Student: Which residue stands out at this site?

Tutor: A phenylalanine on a target helix, the site's only aromatic residue, near a strand rich in isoleucines.

Student: The target is a DUF2969 family protein from Pediococcus: MSRKQKSIQIEIEENKLGERTINQVLINQRIVGTVEQADKKTFVAVVNKNEMREKSFDEAVEWIISEYNLHQK

The starting antibody Fv, numbered sequentially along each chain, is: VH: QVQLRESGPGLVKPSQTLSLTCTVSGDSTSSRLVFRNWIRQRPGRGLEWIGYIFGNVLIQYNPSLRSRIAISLETAKNQLSLRLSSVSAADTAIYYCARDGGFKGKILANVPLRFWGQGTLVTVSS VL: DIQMTQSPSSLSASVGDRVTITCRASHNVGNFLNWYQQKPGKAPKLLIYAASNLQSGVPSRFSGSGSRTDFTLTISSLQPEDFAAYYCQQAFDNPYTFGQGTRLEIK

The predicted pose of the binder on its target:
């Protein structure tokens, strides 16, 4: 049995930087990406300098998790 | 306030595929960032975790069932599904859907199952 | 798989008694341990999460303790409605296994 498969803890921490609000997405206490709302309909997700624009917060978070899962195996 | 309900056929023949759905009512958050689980309880045996899906992106299955399970989420309907293929009498059980409380602040690693459906009995018999 | 062993398998006790149920993990699970109560014909109900945190709406007579491999659920003064099965579950590693259960009978 592989001992690498631990439970997945997902946390989202809101951080305010001046007028900006940036949500950090953490998996197992490690920051894996960020989400920032660019306008009413656009959320910008960032993982390792890659960006994705999504229409909702949930989709932006899901994209970050999908990017993490793809590169972790 | 959150209510989960399993539905599907109560009787399935051996070698066929068991298909269940779980619907949610009373969920005011409308976020899909939630761990959604299937659990079963076989006669004379305790509770067995089958698997989960988080949002539309993260799936884990119990290794003992992995080759026969498919868990999916129809995001437009917020509807969780379970398919278990090649069933036998050993798959007769009460099947539950269960979930954590959803995203409000910190999402917990422990996968505590705060909300459960009422359960649905599935009997595998020829 | 991490095996979860509960003791005792069944137990009878009187109203007002202090009841202790233990759960032992075959591997270190940290504090990733949940306790559930299941009454006949009903779904399980979460009592304790992360070893010692009381779930909202659960009476304060229930408490949990322990870490790593040894965990305890305590009912400080048993009530008639506490007749049920009790299950621990580790939430550390896939598959998230449950203990075999403890049946508590009143009287």
């Amino acid at each position: 049995m592989s001992r690498k498969q631990k439970s997945i803890q997902i946390e989202i921490e809101e951080n305010k930087l001046g007028e900006r609000t940036i949500n950090q997405v953490l998996i197992n206490q490690r920051i894996v990406g960020t989400v920032e709302q660019a306008d009413k309909k656009t959320f910008v997700a960032v993982v390792n300098k890659n960006e994705m624009r999504e229409k909702s917060f949930d989709e932006a978070v899901e994209w970050i998790i999908s990017e993490y899962n793809l590169h972790q195996k | 306030q959150v209510q989960l309900r399993e539905s599907g056929p109560g009787l399935v023949k051996p070698s066929q595929t068991l298909s269940l759905t779980c619907t949610v009512s009373g969920d005011s958050t409308s976020s899909r960032l939630v761990f959604r689980n299937w659990i079963r309880q076989r006669p004379g045996r305790g509770l067995e975790w089958i698997g989960y899906i988080f949002g539309n992106v993260l799936i884990q299955y119990n290794p003992s069932l992995r080759s026969r399970i498919a868990i999916s989420l129809e995001t437009a309907k917020n509807q969780l599904s379970l398919r278990l293929s090649s069933v036998s009498a050993a798959d007769t059980a009460i099947y539950y859907c269960a979930r954590d409380g959803g995203f409000k602040g910190k999402i917990l690693a422990n996968v505590p199952l705060r909300f459960w459906g009422q359960g649905t009995l599935v009997t595998v018999s020829s | 798989d991490i095996q979860m062993t509960q003791s005792p398998s069944s137990l009878s006790a009187s109203v007002g008694d202090r009841v202790t149920i233990t759960c032992r993990a075959s591997h270190n699970v940290g504090n990733f341990l949940n306790w559930y109560q299941q009454k006949p014909g009903k779904a399980p109900k979460l009592l304790i999460y992360a070893a010692s945190n009381l779930q909202s709406g659960v009476p304060s007579r229930f408490s949990g303790s322990g870490s790593r491999t040894d965990f305890t659920l305590t009912i400080s003064s048993l009530q008639p409605e506490d007749f049920a099965a009790y299950y621990c579950q580790q939430a550390f590693d896939n598959p998230y296994t449950f203990g075999q259960g403890t049946r508590l009978e009143i009287k």

Tutor: Every structure and binding effect here is computed, not measured.

Student: Does light-chain Ala91→Thr make the binder less sticky?

Tutor: No, it is predicted to be equally sticky. Alanine's backbone hydrogen-bonds to target Ser7, while threonine only grazes target Gln9. That bond seems dispensable.

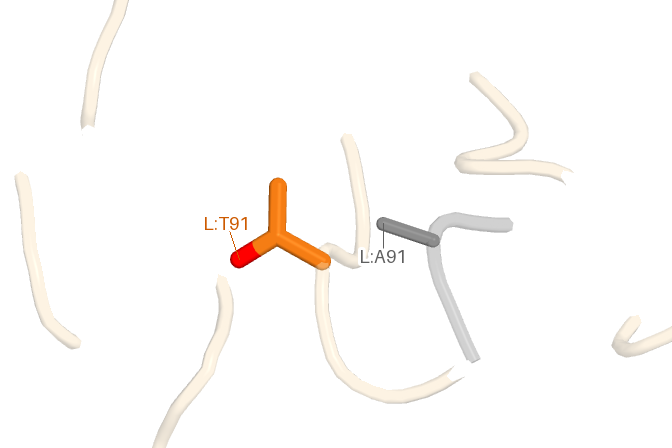
Light-chain Ala91→Thr, old side chain gray and new orange, with no target residue (otherwise blue) near enough to draw. In every panel, a dashed line is a polar contact in that particular model; the text goes by what most predictions agree on, which may be fewer bonds.

Student: Is heavy-chain Leu33→Lys expected to increase affinity?

Tutor: No, a large decrease is expected. Leucine rests against target Phe57, Asp58 and Val61, and lysine yields no reliable pose. This largely greasy patch probably resists burying a charge.

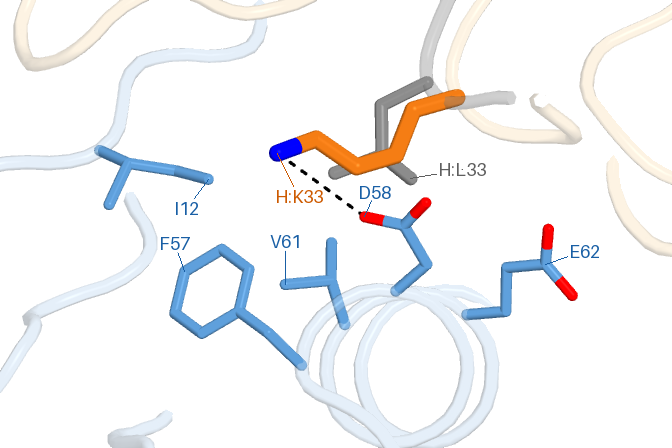
Heavy-chain Leu33→Lys near target Phe57, Asp58 and Val61.

Student: Is heavy-chain Phe103→Pro likely to hurt the interaction?

Tutor: No, it is predicted to stay about the same. The ring's contact with target Ile12 goes, as does light-chain Asp93's bond to the target Lys6 backbone. Neither seems essential here.

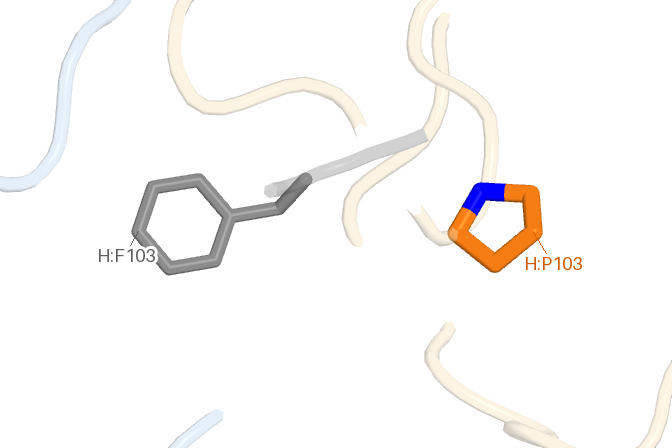
Heavy-chain Phe103→Pro, old binder overlaid on the new pose, with no target residue near enough to draw.

Student: Rank heavy-chain Ala109→Thr against the running best.

Tutor: They look equivalent in the predictions. Alanine touches target Gln9 and threonine makes no lasting contact, so that touch probably contributes little.

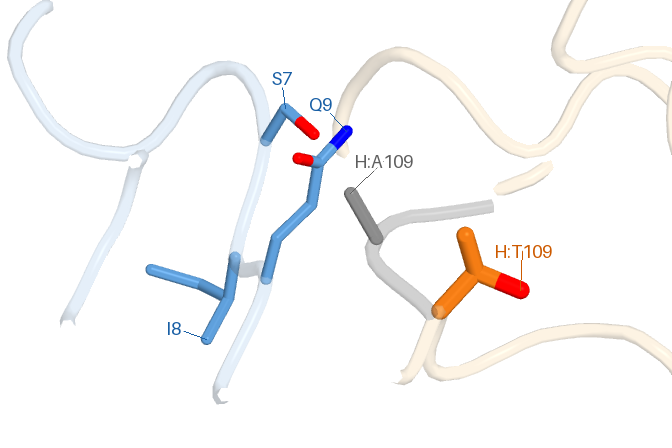
Heavy-chain Ala109→Thr near target Ser7, Ile8 and Gln9.

Student: Tell me what light-chain Tyr96→Ser does to affinity.

Tutor: It leaves predicted affinity about unchanged. Serine gives up the ring's contact with target Ser7, and light-chain Asp93 loses its bond. Heavy-chain Asn110 gains a hydrogen bond to target Ser7, perhaps compensating.

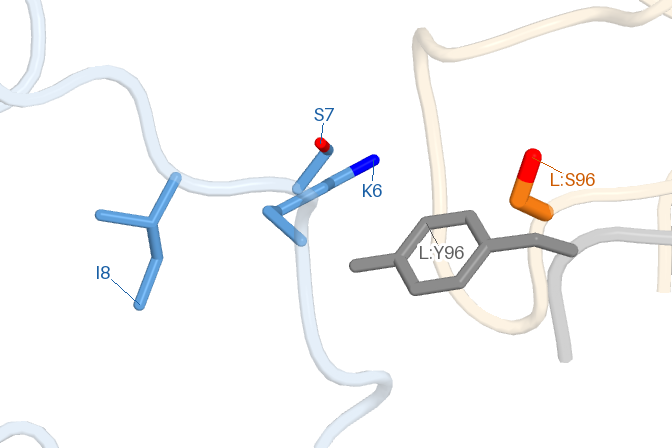
Light-chain Tyr96→Ser near target Lys6, Ser7 and Ile8.

Student: How would heavy-chain Phe35→Ile change the interaction?

Tutor: It would weaken it, by prediction. Phenylalanine reaches target Ile10, whereas the shorter isoleucine holds no contact. Light-chain Ala91 loses its bond too, and new backbone bonds to target Asn69 and Ile12 apparently fail to compensate.

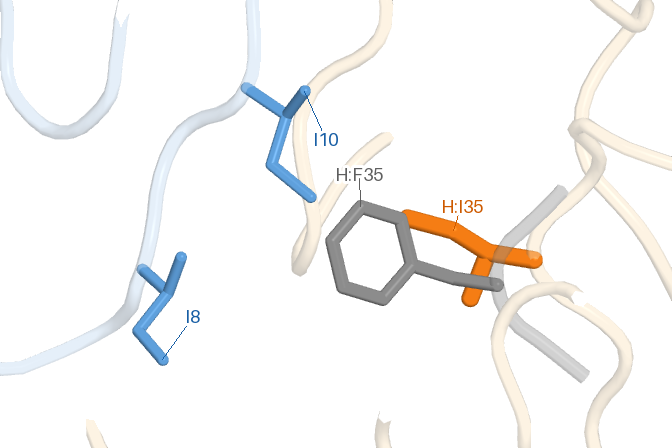
Heavy-chain Phe35→Ile near target Ile8 and Ile10.

Student: Is the binder less sticky with heavy-chain Phe103→Leu?

Tutor: No, about equally sticky in the model. Leucine keeps the contact with target Ile12 and adds Ile10, though light-chain Asp93's bond goes. An aromatic ring seems optional in this pose.

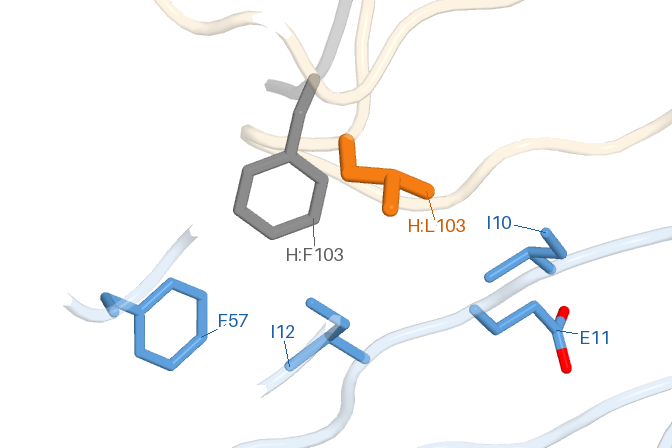
Heavy-chain Phe103→Leu near target Ile10, Ile12 and Phe57.

Student: Are heavy-chain Asn56→Arg, Ala109→Gly and Val111→Gln together expected to increase affinity?

Tutor: Yes, an increase is expected, and this candidate becomes the running best. Asn56 only brushes target Glu62, while Arg56 hydrogen-bonds to it through the backbone and brings positive charge to an acidic helix. Gly109 loosens the contact with target Gln9, position 111 stays uninvolved, and light-chain Asp93's bond is lost. Arginine is a plausible cause, but no swap is tested alone.

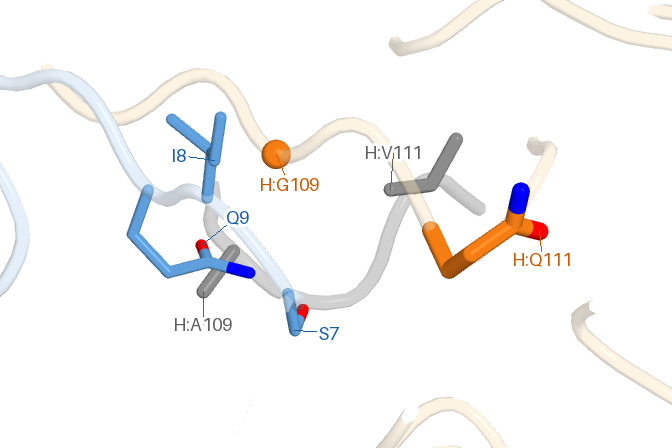
Heavy-chain Ala109→Gly and Val111→Gln, with target Ser7, Ile8 and Gln9.

Student: Is heavy-chain Phe35→Tyr likely to hurt?

Tutor: No, it is predicted to help, and it joins the running best. Phenylalanine lies against target Ile8 and Ile10; tyrosine hydrogen-bonds to the Ile10 backbone. Heavy-chain Tyr52 and Ile107 gain bonds to the backbone of target Ile8 and Ile12, and heavy-chain Leu58 reaches target Ile10. A hydroxyl on a long ring probably suits the strand's exposed backbone.

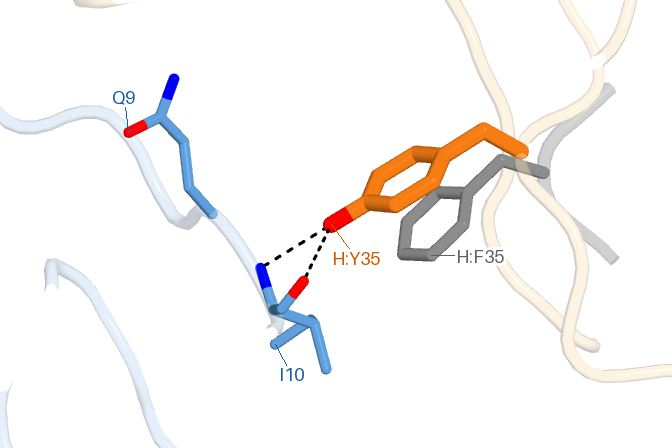
Heavy-chain Phe35→Tyr near target Gln9 and Ile10, old binder overlaid on the new pose.

Student: Which binds more strongly, light-chain Asn94→Val or the running best?

Tutor: Neither, as modelled. Valine settles against target Ser7, which asparagine only skims. A salt bridge to target Arg3 and a backbone bond to Glu14 appear, while light-chain Tyr96 leaves target Gln9. Extra contacts need not add affinity.

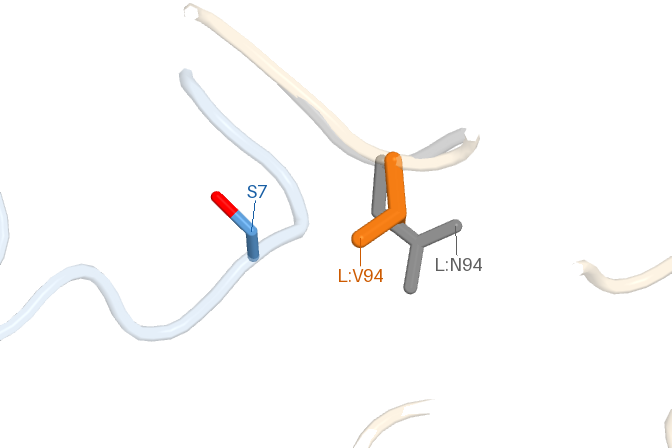
Light-chain Asn94→Val near target Ser7.

Student: What does heavy-chain Phe103→Pro do to affinity in the current running best?

Tutor: It lowers predicted affinity. The ring now lies against target Ile12 and Phe57, whereas proline scarcely reaches Ile10 and Ile12. Heavy-chain Tyr52, Arg56 and Leu58 lose contacts, despite gains elsewhere. The same swap is neutral in the starting design, so the ring's value seems to depend on its surroundings.

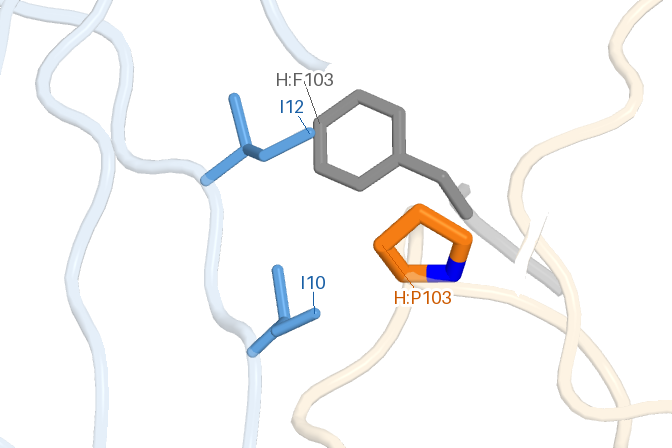
Heavy-chain Phe103→Pro near target Ile10 and Ile12, old binder overlaid on the new pose.

Student: How would heavy-chain Phe103→Pro and Lys104→Arg, with light-chain Phe92→Asn, change the interaction?

Tutor: The prediction shows little change. Proline now nestles against target Ile10 and Ile12, with a backbone bond to Ile12. Arg104, unlike lysine, reaches target Phe57, and Asn92 retains backbone bonding to target Ser7. The added swaps seem to offset proline's cost, perhaps by covering Phe57 again, though their shares are unknown.

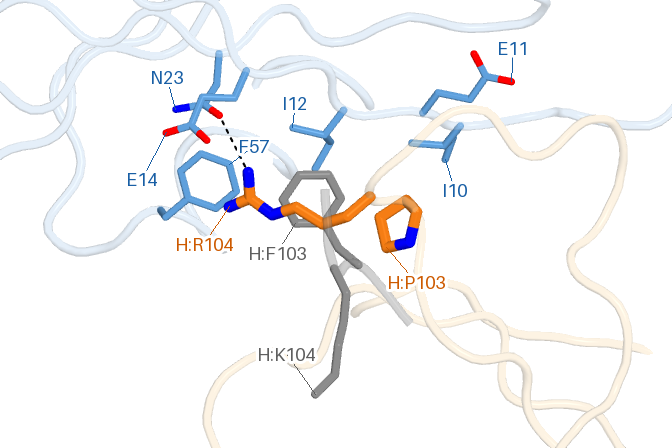
Heavy-chain Phe103→Pro and Lys104→Arg near target Ile10, Ile12 and Phe57, old binder overlaid on the new pose.

Student: Do heavy-chain Ser31→Thr and Arg114→His, with light-chain Phe92→Asn, make it less sticky?

Tutor: Yes, far less sticky in the model. Thr31 keeps the bond to target Asp58, and position 114 touches nothing steadily either way. Asn92 bonds to target Gln9 instead of Ser7, while light-chain Asp93 and Tyr96 lose their holds on Ser7 and Gln9. Asn92 also occurs in the previous, neutral candidate, and these contacts don't clearly explain so large a drop.

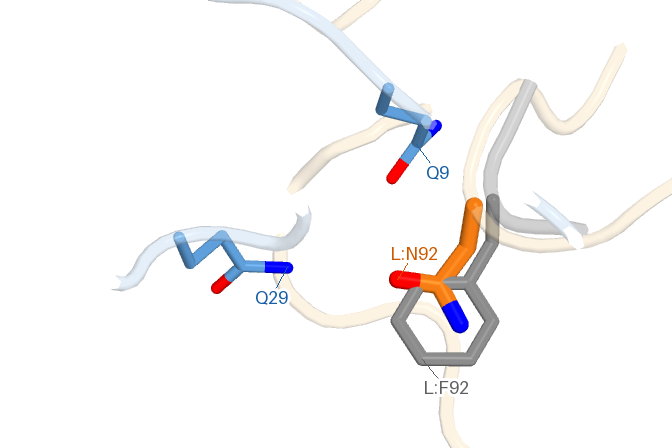
Light-chain Phe92→Asn near target Gln9 and Gln29.

Student: Should heavy-chain Arg32→His, Gly55→Val and Leu58→Tyr increase affinity?

Tutor: No, a large decrease is expected. His32 keeps the backbone bond to target Asp58 but loses the salt bridge to Glu62, which Val55 now presses against. Tyr58 bonds to the target Ile8 backbone but leaves Ile10, and light-chain contacts slip. Losing the charge pair may matter, though it isn't isolated.

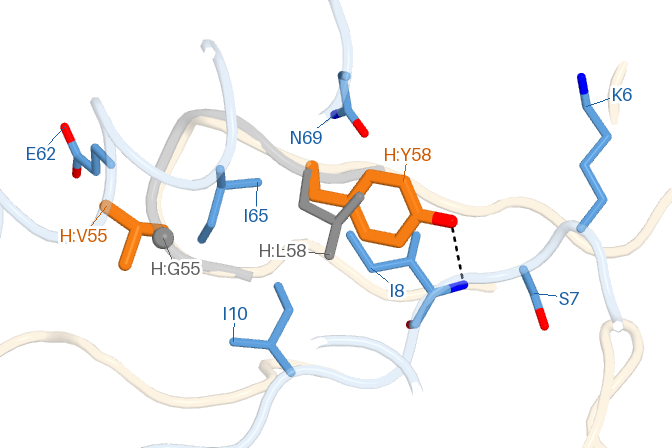
Heavy-chain Leu58→Tyr and Gly55→Val near target Ile8, Ile10 and Glu62.

Student: Are heavy-chain Tyr35→Trp and Gly109→Phe, with light-chain His27→Lys, likely to hurt?

Tutor: Yes, badly, the prediction says. Trp35 lies against target Ile8 and Ile10 without tyrosine's bond, Phe109 leans on target Gln9, which glycine only grazes, and position 27 stays out of contact. The pose shifts, and heavy-chain Tyr52, Arg56 and Leu58 lose contacts. The added bulk may crowd the strand.

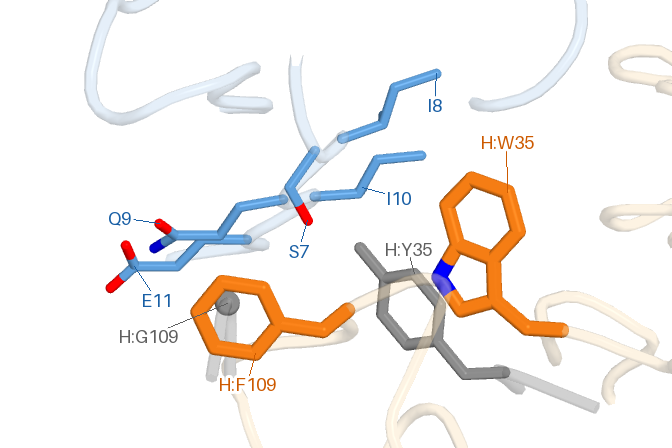
Heavy-chain Tyr35→Trp and Gly109→Phe near target Ile8, Gln9 and Ile10.

Student: Rank heavy-chain Ser30→Lys and Tyr35→Leu, with light-chain Asp93→Gln, against the running best.

Tutor: The running best is predicted to bind far more strongly. Lys30, like serine, only brushes target Asp58. Leu35 loses the bond to target Ile10, Gln93 loses those to target Ser7, and heavy-chain Ile107 lets go of target Ile12. Several anchors vanish together, so blame cannot be assigned.

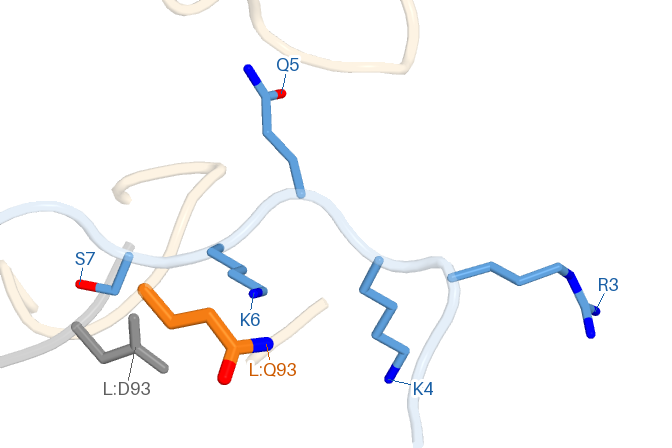
Light-chain Asp93→Gln near target Gln5, Lys6 and Ser7.

Student: What do heavy-chain Arg32→Tyr and Tyr35→Leu, with light-chain Tyr96→Ile, do to affinity?

Tutor: They lower predicted affinity sharply. Tyr32 trades the salt bridge with target Glu62 for a hydrogen bond, Leu35 misses target Ile10, and Ile96 leaves target Gln9. The pose shifts, and heavy-chain Leu33 comes off target Phe57. Like isoleucine, leucine may be too short at 35, but the other swaps could contribute.

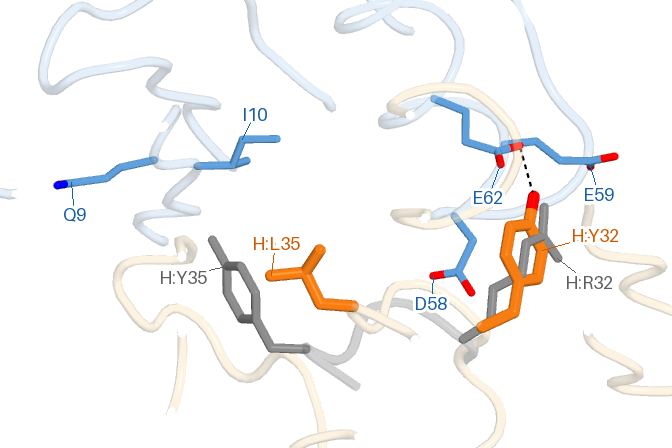
Heavy-chain Arg32→Tyr and Tyr35→Leu near target Ile10, Asp58 and Glu62.

Student: How would heavy-chain Phe54→Glu change the interaction?

Tutor: It would weaken it greatly, by prediction. Phenylalanine spans target Ile10 and Ile65, and glutamate gives no dependable pose. A negative charge probably suits neither these greasy residues nor nearby target Glu62.

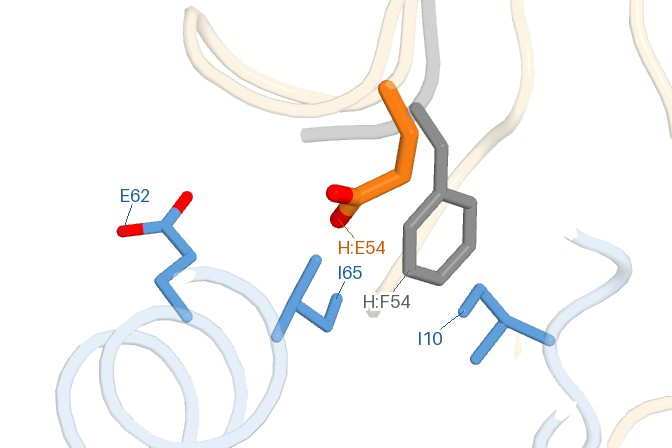
Heavy-chain Phe54→Glu near target Ile10, Glu62 and Ile65, variant overlaid on the earlier pose.

Student: Which design is best overall?

Tutor: The one carrying heavy-chain Phe35→Tyr, Asn56→Arg, Ala109→Gly and Val111→Gln. It is predicted to bind far better than the start, with moderate confidence in its interface: VH: QVQLRESGPGLVKPSQTLSLTCTVSGDSTSSRLVYRNWIRQRPGRGLEWIGYIFGRVLIQYNPSLRSRIAISLETAKNQLSLRLSSVSAADTAIYYCARDGGFKGKILGNQPLRFWGQGTLVTVSS VL: DIQMTQSPSSLSASVGDRVTITCRASHNVGNFLNWYQQKPGKAPKLLIYAASNLQSGVPSRFSGSGSRTDFTLTISSLQPEDFAAYYCQQAFDNPYTFGQGTRLEIK

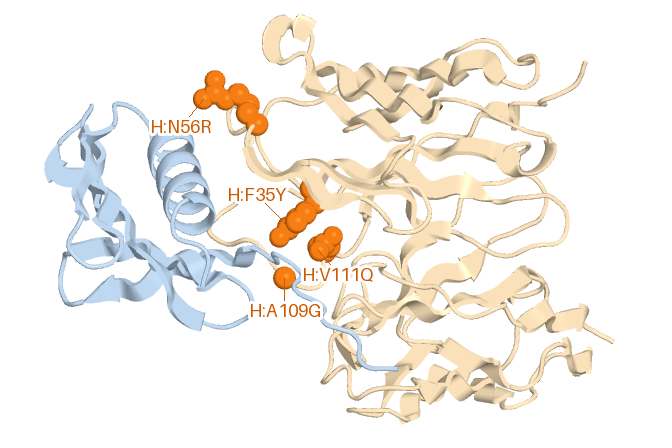
The final complex, target pale blue and binder pale orange, with changed side chains as orange spheres.

Student: What does this target want from a binder?

Tutor: The predictions favor hydrophobic cover for target Ile10, Ile12, Phe57, Val61 and Ile65, supplied by heavy-chain Leu33, Phe54 and, depending on context, Phe103. They favor hydrogen bonds to the target strand's backbone, especially from heavy-chain Tyr35, supported by Tyr52 and Ile107. Heavy-chain Arg32 and Arg56 both pair with target Glu62 in the final design, suggesting positive charge suits that spot, though neither is tested alone. Single light-chain swaps at 91, 94 and 96 matter little.

The predictions disfavor lysine at heavy-chain 33, glutamate at 54 and shorter aliphatic side chains at 35. Less certainly, they argue against replacing heavy-chain Arg32 or crowding the strand with bulky rings.